Q: The target is a ChrR-like cupin domain-containing protein from Pseudomonadota: MTKYVMKNEREFKDDSAVGHAIPRAVLYDGMGFQTSVVRMYKGQDLGMHRHDSWVQVFVLSGRLHCSIEDRECGPGDYYCVEPGDEHREIGLEDNTDILLIKALPNIQYQVEPQPV

The starting design is an 86-residue minibinder: SRKEEMEELLSTLPEDEQERVIEQAREIIREVVEEAERTGENAYDVFERKLREFEERARREGSFSEQMLRVARALAYYDWNEYYDI

A model of the two together, with the target as the first chain:
Amino acid sequence: MTKYVMKNEREFKDDSAVGHAIPRAVLYDGMGFQTSVVRMYKGQDLGMHRHDSWVQVFVLSGRLHCSIEDRECGPGDYYCVEPGDEHREIGLEDNTDILLIKALPNIQYQVEPQPV
Amino acid sequence: SRKEEMEELLSTLPEDEQERVIEQAREIIREVVEEAERTGENAYDVFERKLREFEERARREGSFSEQMLRVARALAYYDWNEYYDI
Repeated sequence: MTKYVMKNEREFKDDSAVGHAIPRAVLYDGMGFQTSVVRMYKGQDLGMHRHDSWVQVFVLSGRLHCSIEDRECGPGDYYCVEPGDEHREIGLEDNTDILLIKALPNIQYQVEPQPV
Repeated sequence: SRKEEMEELLSTLPEDEQERVIEQAREIIREVVEEAERTGENAYDVFERKLREFEERARREGSFSEQMLRVARALAYYDWNEYYDI
């Protein structure tokens, strides 16, 4: 079934067990990936890190700096972080909104009973 | 959804064990964030190290069953991905 999340229906919230470093409005969660809008503020910086899977970033508004090739990205710009690539993003403006698509590990293989 | 999948995995444990696993995974992420911020080390490297240290200690002490360890590992990765978005 087609599902819509209109711009005015986005719910930026912190509902994880440990909170979110970046406020997040989930648009889709399933099929091994999650699509969300995340909102950075000016000076926000999570530090150097990496992911096990790819992460795609499309800037909707505002501006950010990405350590990979020392690039600044604004509205309409896109990049993909490959699995294992060390990186660091810094928000350059308040209300920097990013369409984020990330591949996430499938949790279900860890719930399946192991053969005895 | 991944949230529903994680909730289902948690439900494989008795409620008291669920609470212990939840708190342990949260503590791991808090420690990772604090140490990575203080030292500048790559947060994922810190995370994997702290998770391994927890698993080794828990096995040595017999404080977590193997099922509890499987759930704790899955939840730690889930909480990691909830915290480090981009």

Where do they meet?

A: The binder's tail reaches a pocket lined by the target's Ile22, Met40, His51, His87 and Leu100, beside Arg24 and Lys102. Its helices touch the surrounding target surface at Val18, Arg50 and Ile107. All structures and effects here come from comparing computed interfaces, and none is measured.

Q: What does changing the binder's tyrosine 83 to leucine do?

A: It is predicted to be very harmful. Tyr83 rests against the target's Val18 and Ala21, and the mutant finds no reliable binding position. Leucine is hydrophobic but may not replace that broad ring and its hydroxyl.

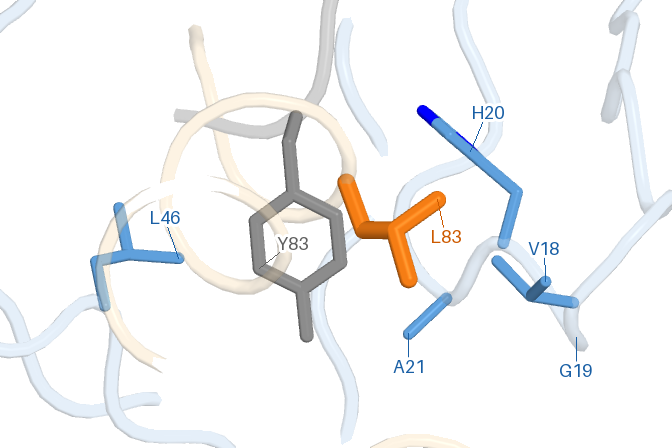
Tyrosine 83 to leucine near the target's Val18 and Ala21, with the old side chain gray, the new orange and target residues blue. These views use one predicted model apiece and draw its polar contacts as dashes; the discussion ignores those that don't recur across predictions.

Q: And leucine 9 to arginine, arginine 26 to glutamate and tyrosine 44 to arginine?

A: The set is predicted to be very harmful, leaving placement uncertain. Originally, Leu9 grazes the target's Ile107, Arg26 touches its Ala17 and Val18, and Tyr44 hydrogen-bonds to its Asp52. The target's Arg50 might repel Arg44, though any of the mutations could be responsible.

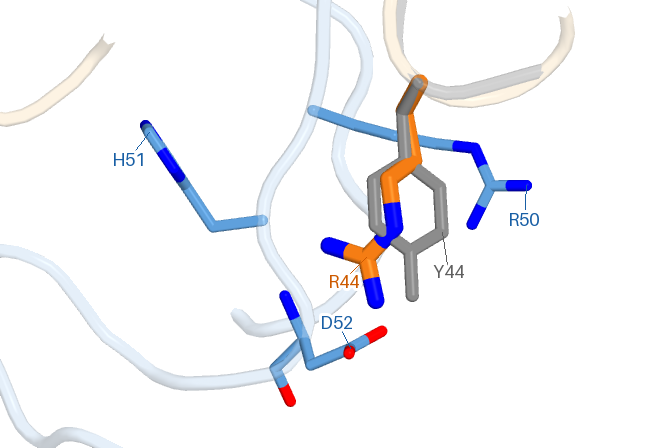
Tyrosine 44 to arginine, superimposed near the target's Arg50 and Asp52.

Q: What about aspartate 45 to asparagine, with tyrosines 83 and 84 to phenylalanine?

A: Severe harm is predicted, with no dependable docking. The mutant removes both tyrosine hydroxyls and the charge that pairs Asp45 with the target's Arg50. Their effects cannot be separated.

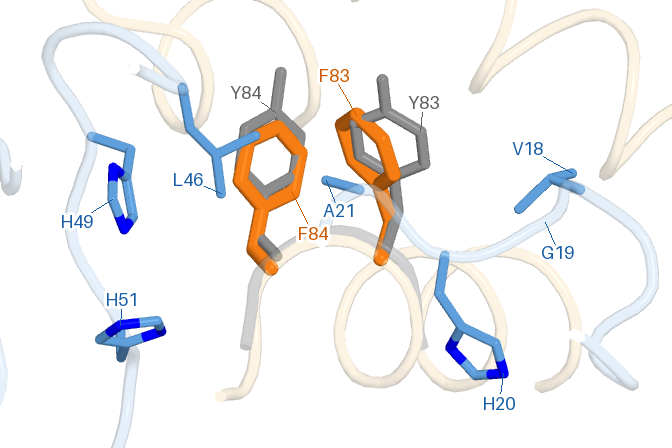
Tyrosines 83 and 84 to phenylalanine, superimposed near the target's Val18, Ala21 and His49.

Q: Glutamate 5 to threonine, leucine 9 to asparagine and aspartate 85 to tyrosine?

A: These are predicted to be harmless, but bring no gain, so the start remains the working design. Tyr85 trades a salt bridge with the target's Arg24 for packing and a hydrogen bond to its Gln34. Thr5 and Asn9 form hydrogen bonds along the target's Asn106 to Val111 stretch. Gains and losses may cancel.

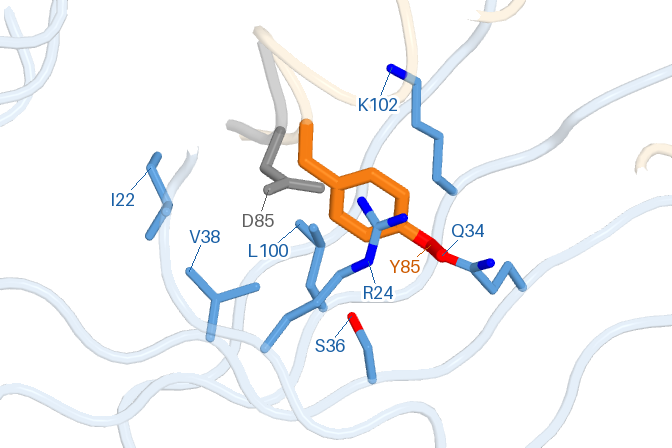
Aspartate 85 to tyrosine among the target's Arg24, Gln34 and Leu100.

Q: Arginine 2 to serine, alone?

A: That looks harmless in the prediction. Serine gives up the target's Pro105 and Ile107, but keeps the backbone bond to its Asp29 and adds a side-chain bond there, perhaps compensating.

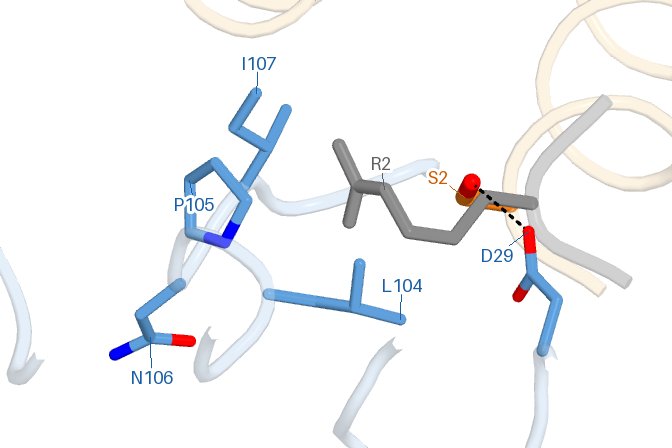
Arginine 2 to serine beside the target's Asp29 and Leu104.

Q: Glutamate 5 to aspartate, tyrosine 83 to arginine and isoleucine 86 to glycine?

A: This mutant is predicted to be harmful. Gly86 retains backbone bonds to the target's His51 and His87, but has no side chain to fill the pocket. Asp5 loses the target's Ile107, and Arg83 moves to its Gly19 and His20. Lost hydrophobic packing is a plausible cause.

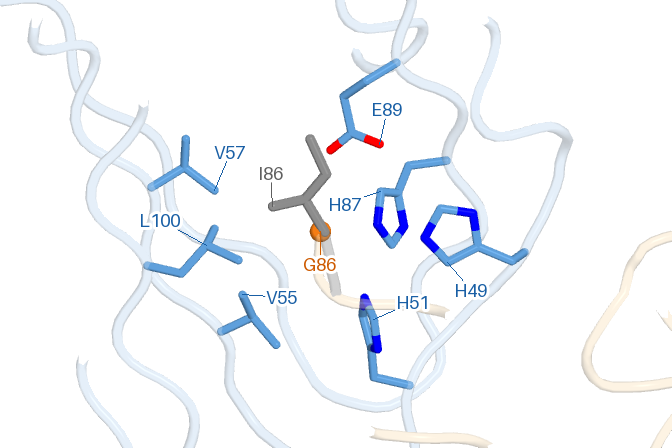
Isoleucine 86 to glycine near the target's His51, His87 and Leu100.

Q: Arginine 2 to methionine, glutamate 48 to leucine and tyrosine 83 to phenylalanine?

A: The prediction is strongly harmful, with no trustworthy arrangement. Leu48 cannot keep glutamate's salt bridge to the target's Arg50, and Met2 lacks arginine's hydrogen-bonding tip. Phe83 again accompanies a large loss, suggesting without proving that the hydroxyl matters.

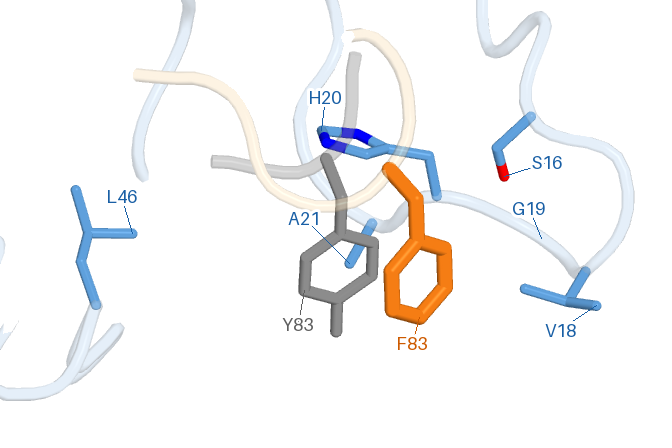
Tyrosine 83 to phenylalanine near the target's Val18, His20 and Ala21.

Q: Arginine 26 to lysine, glutamate 82 to aspartate and aspartate 85 to isoleucine?

A: Together they are predicted to be helpful, and this becomes the working design. Ile85 surrenders a salt bridge but packs against the target's Ile22 and Leu100, a surface that probably suits a nonpolar group. Asp82 still pairs with the target's Arg24 and no longer crowds its negative Asp15. Lys26 keeps contact with the target's Ala17. No single mutation can take the credit.

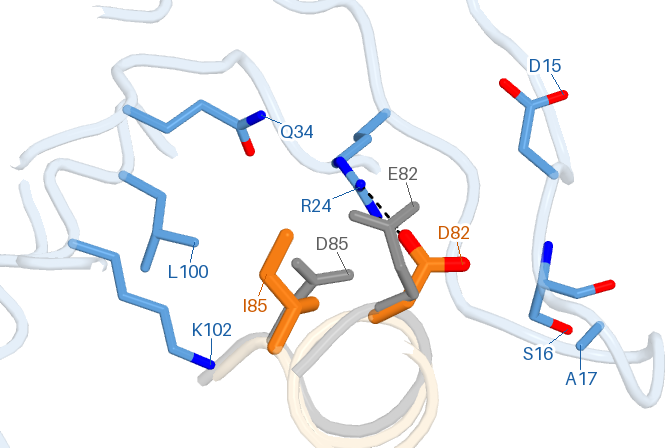
Aspartate 85 to isoleucine and glutamate 82 to aspartate near the target's Asp15, Arg24 and Leu100.

Q: Isoleucine 29 to phenylalanine, tyrosine 44 to tryptophan and aspartate 82 to glutamate?

A: The combination is predicted to be harmful. Phe29 still touches the target's Val18, and Glu82 still pairs with its Arg24. Trp44 loses the hydrogen bond to the target's Asp52, which may explain part of the drop.

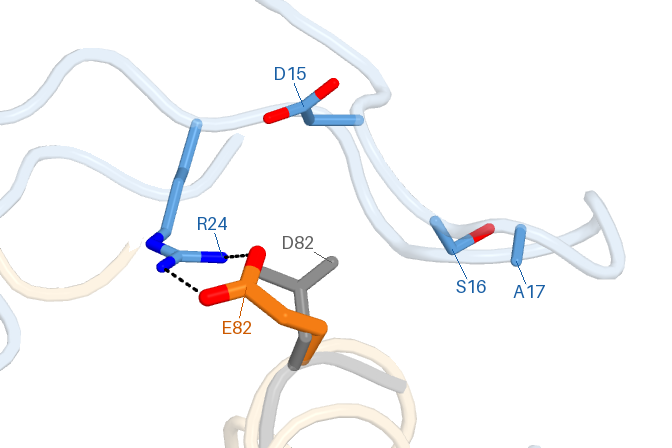
Aspartate 82 to glutamate near the target's Asp15 and Arg24.

Q: Glutamate 5 to tyrosine, isoleucine 29 to phenylalanine and tyrosine 77 to alanine?

A: A very harmful effect is predicted, and the binder shifts. Tyr5 loses glutamate's hydrogen bond to the target's Ile107 backbone, and Ala77 drops contact with its Gln110, although Phe29 stays on its Val18. Support along the target's helix probably suffers.

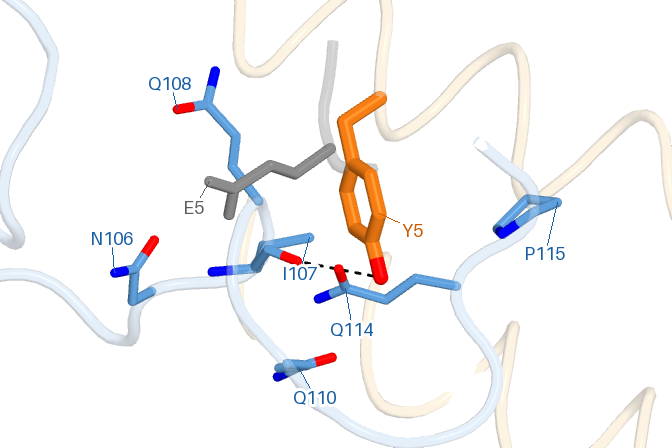
Glutamate 5 to tyrosine near the target's Ile107 and Gln110.

Q: Arginine 2 to tyrosine, by itself?

A: It is predicted to be helpful and joins the working design. Tyr2 keeps the backbone bond to the target's Asp29 and extends packing from its Leu104 onto its Ile107. The ring likely covers this hydrophobic patch better than arginine does.

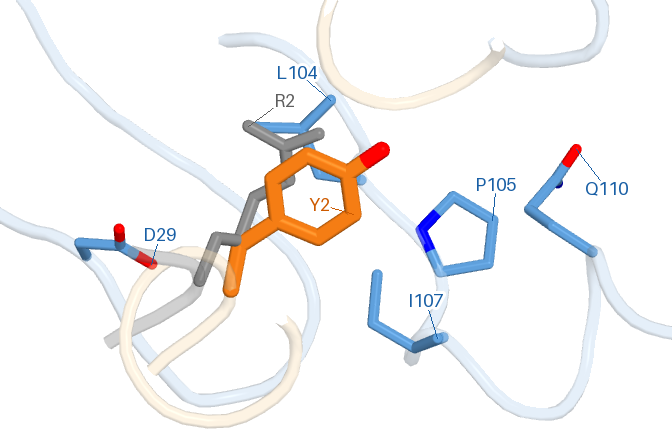
Arginine 2 to tyrosine beside the target's Asp29, Leu104 and Ile107.

Q: Arginine 70 to isoleucine, tryptophan 80 to tyrosine and asparagine 81 to glutamate?

A: The model rates these as helpful, and all are carried forward. Glu81 adds a salt bridge to the target's Lys102 and a hydrogen bond to its His51. Tyr80 exchanges packing on the target's His49 for a bond to its Arg50 backbone, while Ile70 stays against its Val111. The new polar pairings may drive the shared gain.

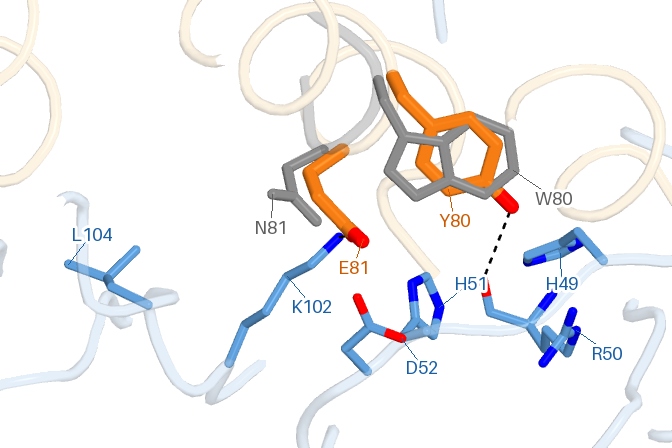
Asparagine 81 to glutamate and tryptophan 80 to tyrosine near the target's Arg50, His51 and Lys102.

Q: Glutamate 5 to tyrosine, tyrosine 44 to aspartate and aspartate 45 to glutamate?

A: They are predicted to be very harmful. Tyr5 still touches the target's Ile107, and both acids pair with its Arg50. However, Asp44 lies near the target's Asp52 and Glu45 near its Glu86, so repulsion may outweigh the attraction.

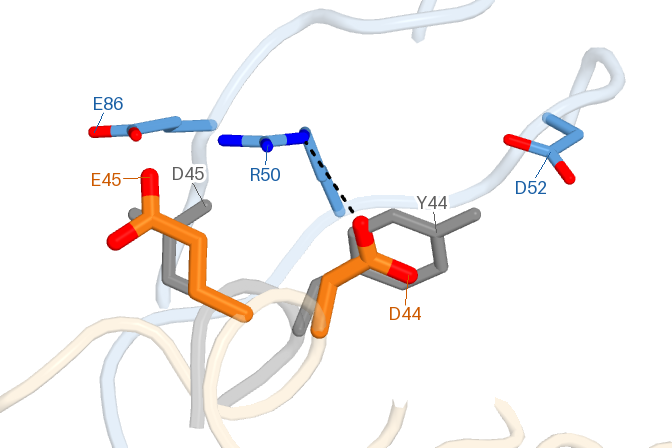
Tyrosine 44 to aspartate and aspartate 45 to glutamate near the target's Arg50, Asp52 and Glu86.

Q: Glutamate 48 to lysine, tyrosine 77 to phenylalanine and isoleucine 85 to aspartate?

A: Predicted harm is large, and the binder repositions. Lys48 loses the salt bridge to the target's Arg50, Phe77 moves from its Gln110 to its Asp52, and Asp85 loses steady contact. Since the start accommodates Asp85, the charge reversal at 48 may contribute.

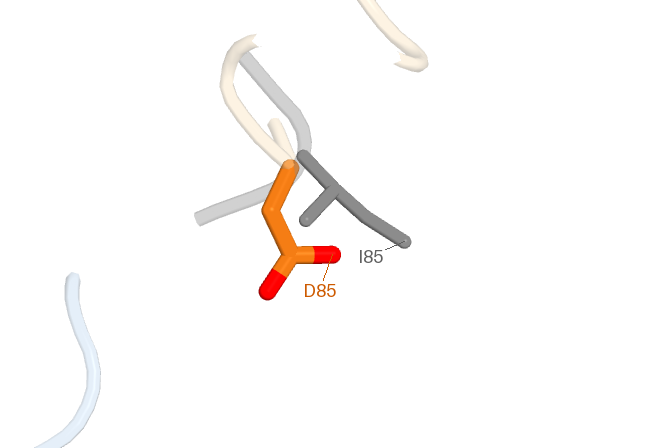
Isoleucine 85 to aspartate in superimposed binders, with no target residue near enough to draw.

Q: Isoleucine 70 to valine?

A: Trimming it is predicted to be harmless, though it is not adopted. Valine still reaches the target's Val111, so the extra carbon seems dispensable.

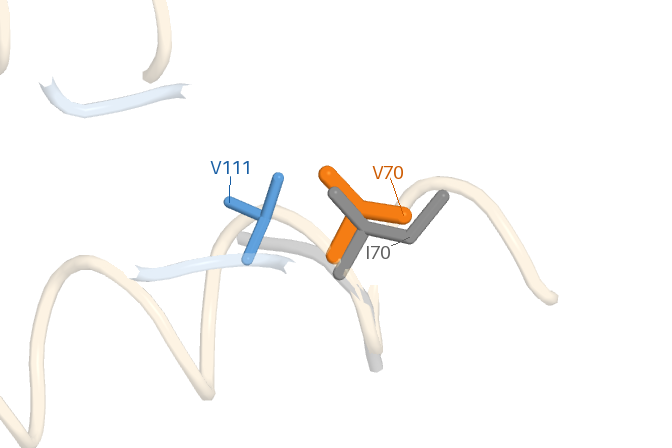
Isoleucine 70 to valine beside the target's Val111.

Q: Leucine 9 to isoleucine, lysine 26 to arginine and tryptophan's replacement, tyrosine 80, to alanine?

A: This is predicted to be very harmful, with placement unresolved. Leu9 makes little contact and Arg26 is tolerated in the start, so suspicion falls on losing Tyr80's ring and its bond to the target's Arg50 backbone.

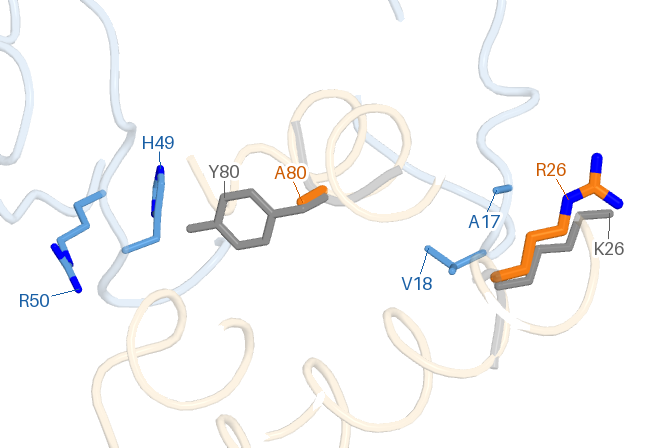
Lysine 26 to arginine and tyrosine 80 to alanine, superimposed near the target's Ala17 and Arg50.

Q: Arginine 30 to tyrosine, glutamate 48 to aspartate and tyrosine 77 to histidine?

A: The set is predicted to be harmless, leaving the working design unchanged. Tyr30 stays on the target's Val18, His77 moves from its Gln110 to its Pro105, and Asp48 falls short of its Arg50. That salt bridge appears expendable here.

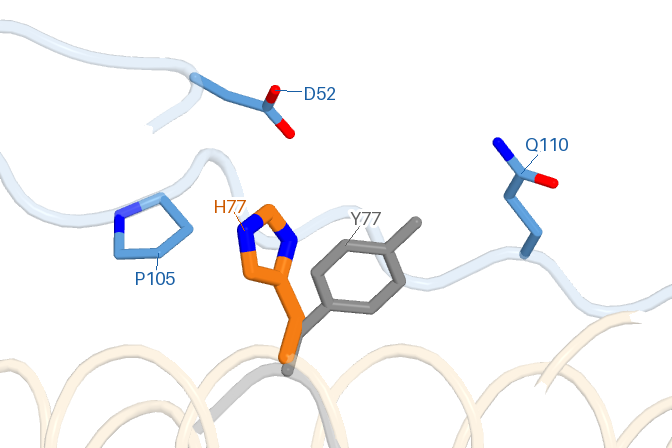
Tyrosine 77 to histidine near the target's Pro105 and Gln110.

Q: Which design comes out best?

A: The working design, predicted to be far better than the start, with a confidently modelled interface. It carries Tyr2, Lys26, Ile70, Tyr80, Glu81, Asp82 and Ile85, and reads: SYKEEMEELLSTLPEDEQERVIEQAKEIIREVVEEAERTGENAYDVFERKLREFEERARREGSFSEQMLIVARALAYYDYEDYYII

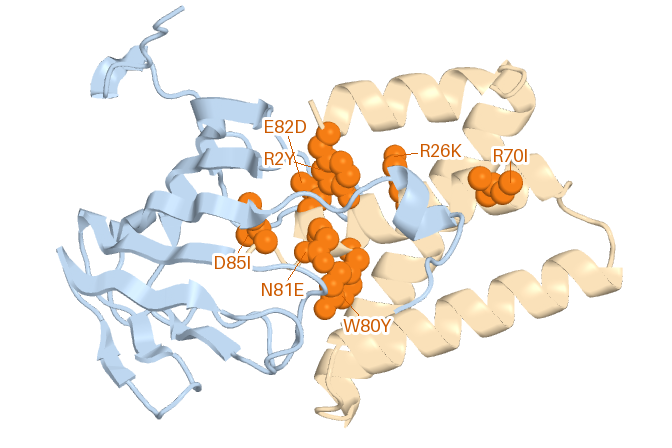
The final complex, with the target pale blue, the binder pale orange and side chains differing from the start as orange spheres.

Q: What does this target want from a binder?

A: The predictions favor hydrophobic side chains at binder positions 85 and 86, with backbone bonds to the target's Lys102, His51 and His87. Nearby, they favor glutamate at 81 for the target's Lys102, aspartate at 82 for its Arg24, and tyrosines at 80 and 83. Tyrosine also suits position 2, against the target's Leu104 and Ile107, and position 44, against its Asp52. A small branched side chain suffices at 70.

They disfavor replacing Tyr83, stripping the side chains at 80 or 86, reversing the charge at 48, and crowding acids against the target's Asp52 and Glu86. Only the preferences at 2, 70 and 83 rest on single mutations, and the others are inferred from combinations.